The target is adenosylcobinamide kinase from Christensenella: MGNILFITGGARSGKSSHAEEIARQYRDVAYIATGIVTDDEMKLRVQRHQEQRPQEWTTYEEPYDIARVIRSHSHETYLIDCVTVYITNLLLKEKENWDSDILERSEQMQLENAVEKKIRELVLAMKECGGNFIVVSNEVGLGLVPAYPLGRVFRDAVGRANQMIAAEAAQVYLSVSGVLLPLKGKEEEI

The starting design is an 88-residue minibinder: SEQQLEEAWSVAYGFRNYLEDNPELKENGKEFSDKEILAKLQEIAKEKGYDIEVTAKNLSSMILVLEELMILEEVEPDEDGTPMFRPL

The two are predicted to dock like this:
Amino acid sequence: MGNILFITGGARSGKSSHAEEIARQYRDVAYIATGIVTDDEMKLRVQRHQEQRPQEWTTYEEPYDIARVIRSHSHETYLIDCVTVYITNLLLKEKENWDSDILERSEQMQLENAVEKKIRELVLAMKECGGNFIVVSNEVGLGLVPAYPLGRVFRDAVGRANQMIAAEAAQVYLSVSGVLLPLKGKEEEI
Amino acid sequence: SEQQLEEAWSVAYGFRNYLEDNPELKENGKEFSDKEILAKLQEIAKEKGYDIEVTAKNLSSMILVLEELMILEEVEPDEDGTPMFRPL
């Protein structure tokens, strides 16, 4: 049964830096990057960022199926950065009509359900596989109402995903201005 | 499709490069309307020779990518109700 430490917070809150600092306590770390990198210039930028991390960490670029990576490997610790980018990829991959900004209610429900299924698969993989899981996600819904319907679907999907992950996490933190505020679990040295 | 999503991310990276080449935009607090974003993304997609057509109808998908890459964030609309965004 895996141990889940969940870190959420706003943009520029220090979430990734804190998650990386915690992960450095372990030797065998799988870094799961959810961004999509297809441009040669961006591949070089990604490589430079990887060189700034401990060289013993293994990097997986997986925009669409984090659960598969977890089930296919046996690392001591996984750092998943981040769930909100993962959800963006899932939503946009599942969207039937790329060339429309109109979302019918049935399509919204279909997108939300597809994302929920993937998040449930992720949570199940973390629970069933051994190891430590450091999961980074953005806190959404505290800002402006998005101008576009897709933005609202995204906020709802992230909110649901964060609730699902937090429910199974042993520890939950909110990162604010570079400071971690414990929201769930027993306080431990970070 | 996966190809459309990959091209969308590449176009979004192009927008980040544009901001990095013009750092005064962030320093001066430039706010982009959704129409200004559309025009710039269309320029970038054309320059890169991508198959993806960036249009008003798929701009919301592009904006979602831009926001989640921490390139732009939505701010208060302008006086006419136009969606506005600023560099991060």
């Amino acid at each position: 049964m895996g141990n889940i430490l969940f870190i959420t917070g706003g943009a520029r809150s220090g979430k990734s830096s804190h998650a990386e600092e915690i992960a450095r306590q372990y030797r065998d770390v799988a870094y799961i990057a959810t961004g999509i990198v297809t441009d040669d210039e961006m591949k070089l930028r990604v490589q430079r960022h990887q060189e700034q991390r401990p060289q013993e960490w293994t990097t997986y670029e997986e925009p669409y199926d984090i659960a598969r990576v977890i089930r296919s490997h046996s690392h001591e610790t996984y750092l998943i950065d981040c769930v909100t980018v993962y959800i963006t990829n899932l939503l946009l991959k599942e969207k039937e009509n790329w060339d429309s900004d109109i979302l019918e209610r049935s399509e919204q429900m279909q997108l939300e359900n597809a994302v929920e299924k993937k998040i449930r698969e992720l949570v199940l993989a973390m629970k069933e596989c051994g190891g430590n899981f450091i999961v980074v996600s953005n806190e959404v819904g505290l800002g402006l109402v998005p101008a576009y319907p897709l933005g609202r679907v995204f906020r709802d999907a992230v909110g649901r995903a964060n609730q699902m992950i937090a429910a199974e996490a042993a520890q939950v933190y909110l990162s604010v201005s570079g400071v971690l505020l414990p929201l769930k679990g027993k306080e431990e040295e970070i | 499709s996966e190809q459309q999503l990959e091209e969308a991310w590449s176009v979004a990276y192009g927008f980040r490069n544009y901001l990095e080449d013009n750092p005064e935009l962030k320093e001066n607090g430039k706010e982009f309307s959704d129409k200004e974003i559309l025009a710039k993304l269309q320029e970038i997609a054309k320059e890169k020779g991508y198959d993806i057509e960036v249009t008003a109808k798929n701009l919301s998908s592009m904006i979602l990518v831009l926001e989640e890459l921490m390139i732009l964030e939505e701010v208060e609309p302008d006086e006419d109700g136009t969606p506005m965004f600023r560099p991060l």

The binder's first helix lies against target residues G35, I36 and T38 and the target helix that runs through V85, N89 and K93. Its fourth helix covers a largely nonpolar patch formed by target T88, L150 and F154, and a strand meets the target loop around A147. All structures and binding effects here are computational predictions, not measurements. Each mutant is compared with the parent, meaning the best design so far.

W9->S/D34->I versus the parent: a large predicted advantage to the parent. Binder W9, in the first helix, rests against target G35, I36 and V85 and hydrogen-bonds to N89, while binder D34, in the third, hydrogen-bonds to target Y148. The mutant cannot be placed reliably on the target. Loss of the large ring is a plausible cause, but the two mutations cannot be separated.

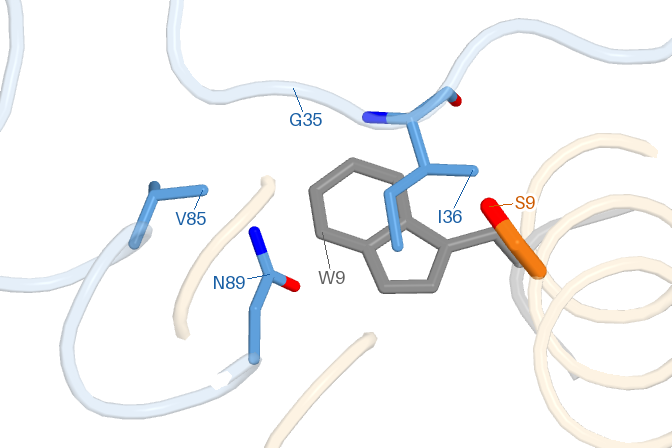
W9->S is laid onto the parent's pose near target G35, I36, V85 and N89, with the old side chain gray, the new one orange and target residues blue. Only one of the repeated predictions is pictured each time, with dashes for its possible hydrogen bonds; a bond that most other predictions lack is treated as absent in the text.

The L5->V mutant is predicted to bind the target far better. In the first helix, leucine touches target I36, Y64, N89 and L92, whereas valine sits against L92 and K93. The shorter side chain may let the helix settle more comfortably, although the contacts alone do not explain so large a gain. This mutant becomes the parent.

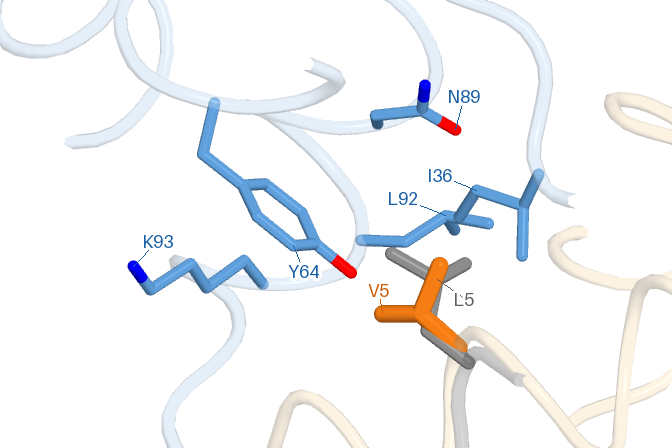
L5->V is shown with target I36, Y64, N89, L92 and K93.

M70->E/E74->Q is computed to be favorable for binding. On the binder's strand, Q74 keeps glutamate's hydrogen bond to the backbone of target A147 and adds one to that of V145, plausibly because an amide can donate as well as accept. In the nearby binder loop, M70 rests on target A11, while E70 only grazes A11 and R12. Neither mutation is tested alone, and both are carried forward.

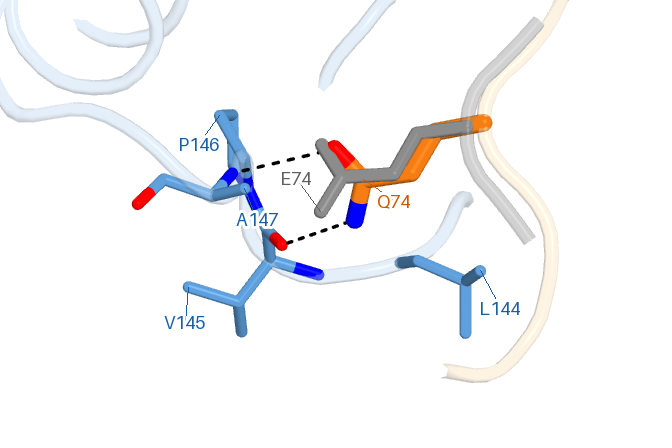
E74->Q is shown beside target L144, V145, P146 and A147.

Binding is next modelled for E6->Y/E68->Q, which helps. Binder Y6 keeps the first helix's contact with target I36, reaches T38 and hydrogen-bonds to the backbone of D39. In the fourth helix, Q68 gives up glutamate's hydrogen bonds to target T84 and V85 and lies against T88 and F154. Broader aromatic packing could contribute, as could removal of a charge beside a nonpolar surface. Both mutations enter the parent.

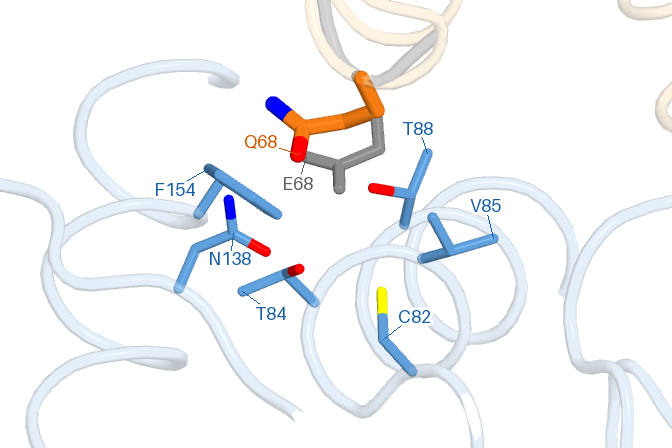
E68->Q is shown with target T84, V85, T88 and F154.

The R16->N/Q68->M mutant is expected to bind less avidly than the parent. Binder R16, in the first helix, forms a salt bridge with target E41 despite lying near the like charge of R45; asparagine loses the bridge and scarcely reaches target L44. Binder M68 still finds packing, against target T84, V85 and F154. The lost charge pair may be the cost, but methionine could share the blame.

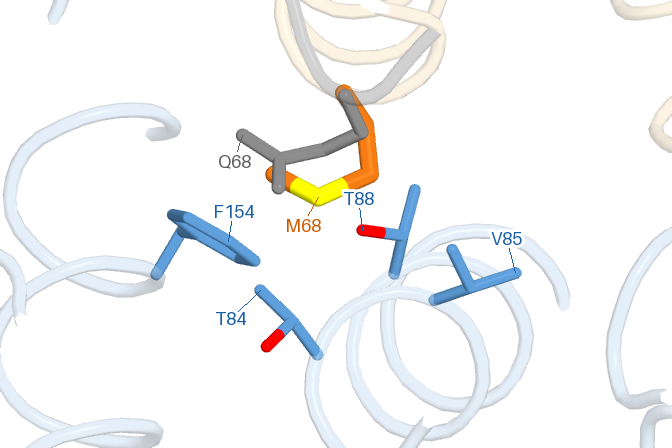
Q68->M is shown with target T84, V85, T88 and F154.

Against the parent, L64->R loses on predicted affinity. Binder L64 projects from the fourth helix onto target T88, L150 and F154. Arginine keeps these neighbors and adds a hydrogen bond to T88, which probably fails to repay the cost of placing a charge in a hydrophobic patch.

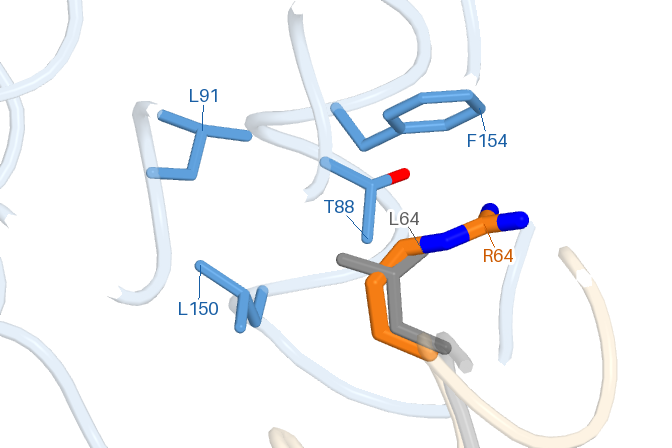
L64->R is shown with target T88, L91, L150 and F154.

L64->A/L88->M versus the parent: the computed advantage lies heavily with the parent. Alanine is too short to keep steady contact with the patch that leucine covers. At the binder's C terminus, M88 makes a backbone hydrogen bond to target R12, which the old leucine only brushes. Lost hydrophobic packing at binder position 64 is the likelier cause.

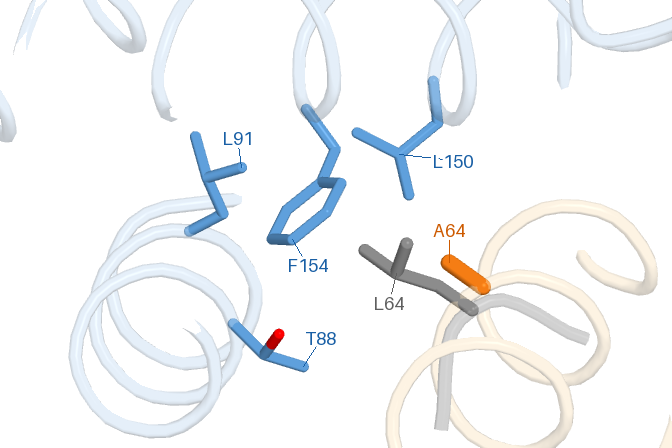
L64->A is shown with target T88, L91, L150 and F154.

The K57->N/L64->Y mutant is predicted to bind far worse. Binder loop residue 57 retains its backbone hydrogen bond with target D101 but stops touching S100. The new tyrosine keeps leucine's partners, adds target L92 and hydrogen-bonds to T88. More contacts need not mean a better fit: the bulky, polar-tipped ring may suit this patch poorly, though the loop mutation could also matter.

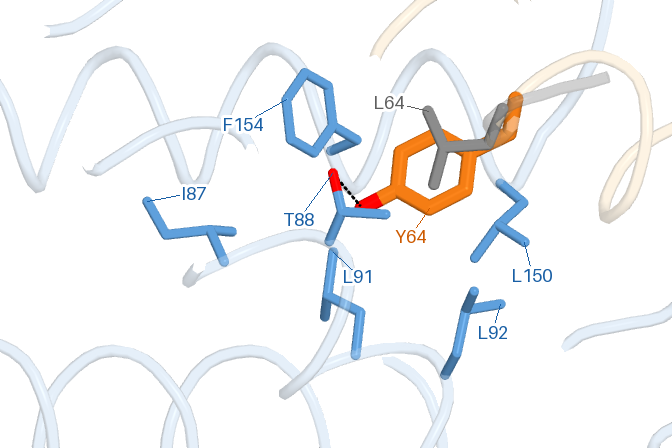
L64->Y is shown with target T88, L92, L150 and F154.

W9->V is unfavorable for modelled binding. Valine touches only target I36, giving up tryptophan's packing against G35, V85 and N89 and its hydrogen bond to N89. Binder Y13 also loses its hydrogen bond to the target's I36 backbone. Hydrophobic character alone seems insufficient here.

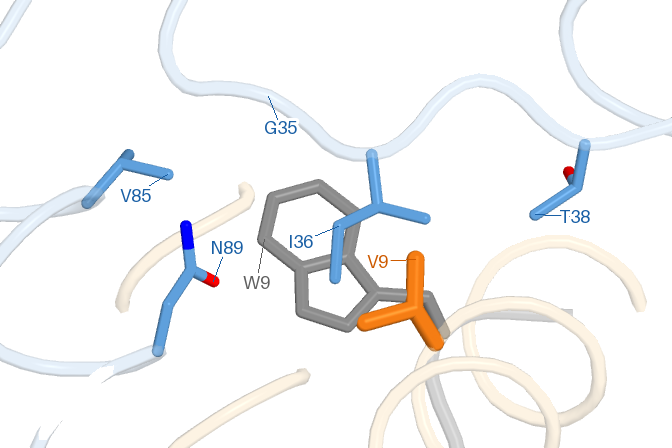
W9->V is shown with target G35, I36, V85 and N89.

Binding is also computed for W9->Y, which neither helps nor hurts appreciably. Tyrosine covers less of the target than tryptophan, but retains contact with I36 and the hydrogen bond to N89. An aromatic ring bearing a donor appears to supply what matters. The parent keeps W9.

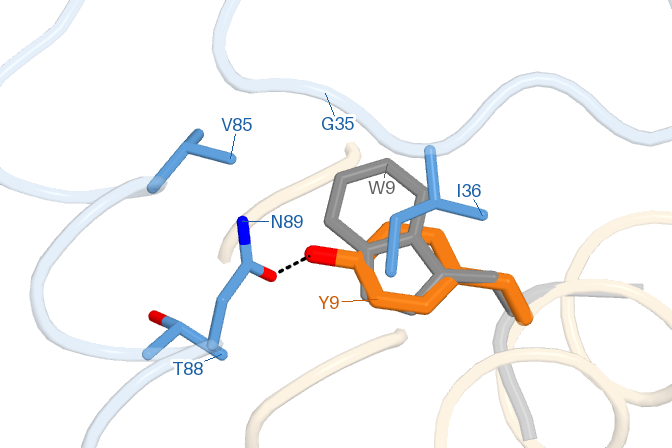
W9->Y is shown with target G35, I36, V85, T88 and N89.

The E2->N/W9->Y mutant is expected to bind much as the parent does. Tyrosine behaves as before. Near the start of the first helix, binder N2 still touches target Y64 but loses glutamate's packing and salt bridge with target K93. Since W9->Y alone is neutral, that bridge seems to contribute little. The parent is unchanged.

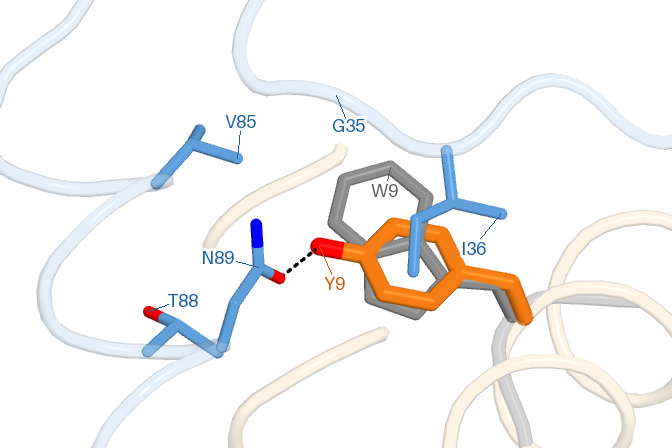
W9->Y, here in the double mutant, is shown with target G35, I36, V85, T88 and N89.

Against the parent, W9->Q/Q68->E loses by a wide margin on predicted affinity. Binder Q9 touches target I36 and hydrogen-bonds to N89, just as tyrosine does, but offers no ring, and binder Y13 loses its bond to the target backbone. Binder E68 keeps glutamine's contacts with target T88 and F154 while bringing a charge to them. Either mutation, or both, could account for the drop.

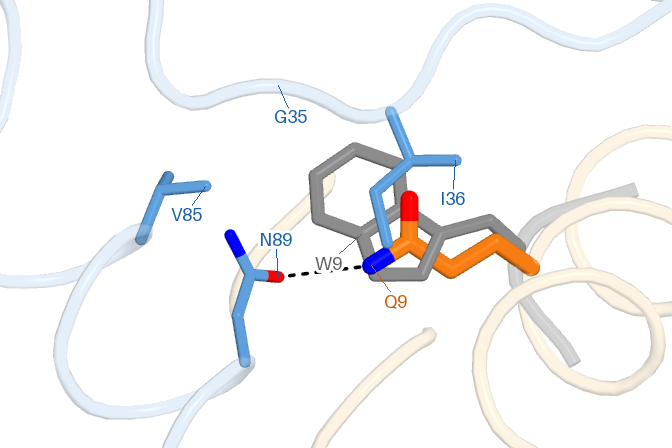
W9->Q is shown with target G35, I36, V85 and N89.

S10->L versus the parent: the predicted advantage goes to the mutant. Serine, in the first helix, hardly reaches target T38, whereas leucine packs against it, probably burying more nonpolar surface. Other contacts shift too: binder S1 gains a backbone hydrogen bond with target K93, and binder Y6 loses its bond to target D39. L10 is carried forward.

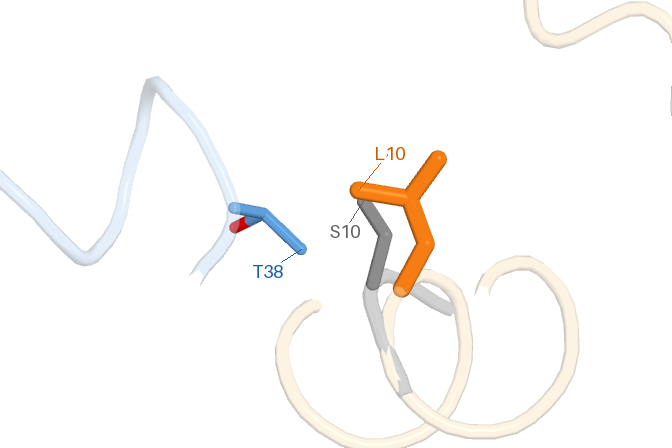
S10->L is shown beside target T38.

The V5->I/Q74->E mutant is computed to bind worse than this new parent. Binder V5 now touches target I36, Y64, N89, L92 and K93, and isoleucine keeps all but N89. Binder E74 loses the hydrogen bond to the backbone of target V145, consistent with a need for the amide donor. The bond between binder S1 and target K93 also disappears, so the cost may be shared.

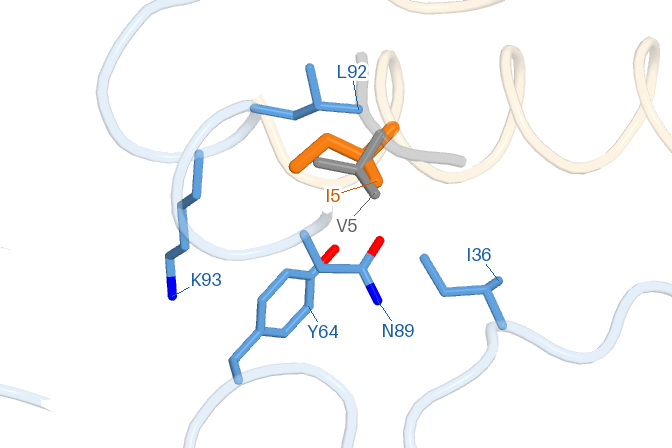
V5->I is shown with target I36, Y64, N89, L92 and K93.

V5->I/I63->L is predicted to be unfavorable for binding. Binder I5 again loses target N89, and binder S1 its bond to target K93, while binder position 63, in the fourth helix, touches target Y148 with either side chain. The repetition suggests that isoleucine is too large at position 5, although it is never tested alone.

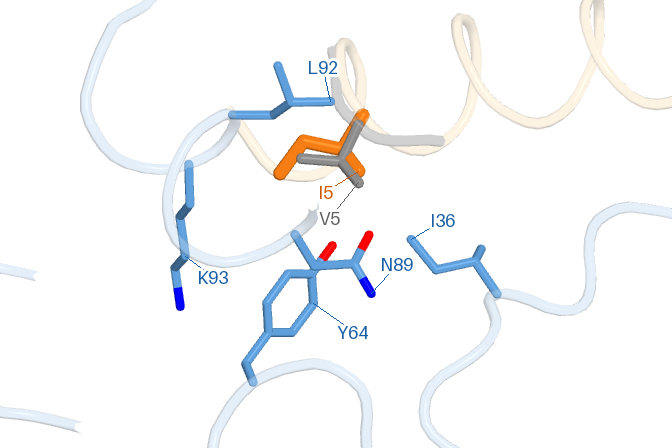
V5->I, here paired with I63->L, is shown with target I36, Y64, N89, L92 and K93.

The best design carries L5->V/E6->Y/S10->L/E68->Q/M70->E/E74->Q. Its interface is modelled with confidence, and it is predicted to bind far better than the start.

Its sequence is: SEQQVYEAWLVAYGFRNYLEDNPELKENGKEFSDKEILAKLQEIAKEKGYDIEVTAKNLSSMILVLEQLEILEQVEPDEDGTPMFRPL

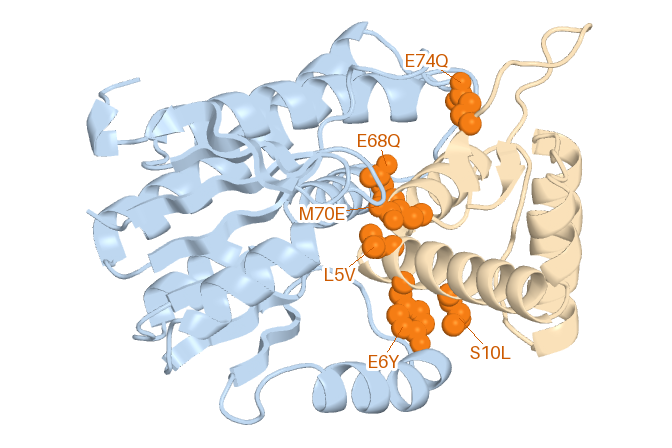
The final complex is shown with the target pale blue, the binder pale orange and side chains that differ from the start as orange spheres.

The predictions favor a binder whose first helix fits closely against target I36, T38 and N89, with a compact valine at position 5, a hydrogen-bonding aromatic (tryptophan or tyrosine) at 9 and leucine at 10. At binder position 64 they favor leucine, covering target T88, L150 and F154. With support only from paired mutations, they also favor binder Y6 beside target I36, binder R16 opposite target E41, and neutral glutamines at 68 and 74, facing target F154 and the backbone of V145 and A147 respectively.

They disfavor leucine at binder position 5, valine at 9 and arginine at 64. Less certainly, they argue against isoleucine at 5, serine or glutamine at 9, alanine or tyrosine at 64, and glutamate at 68 or 74.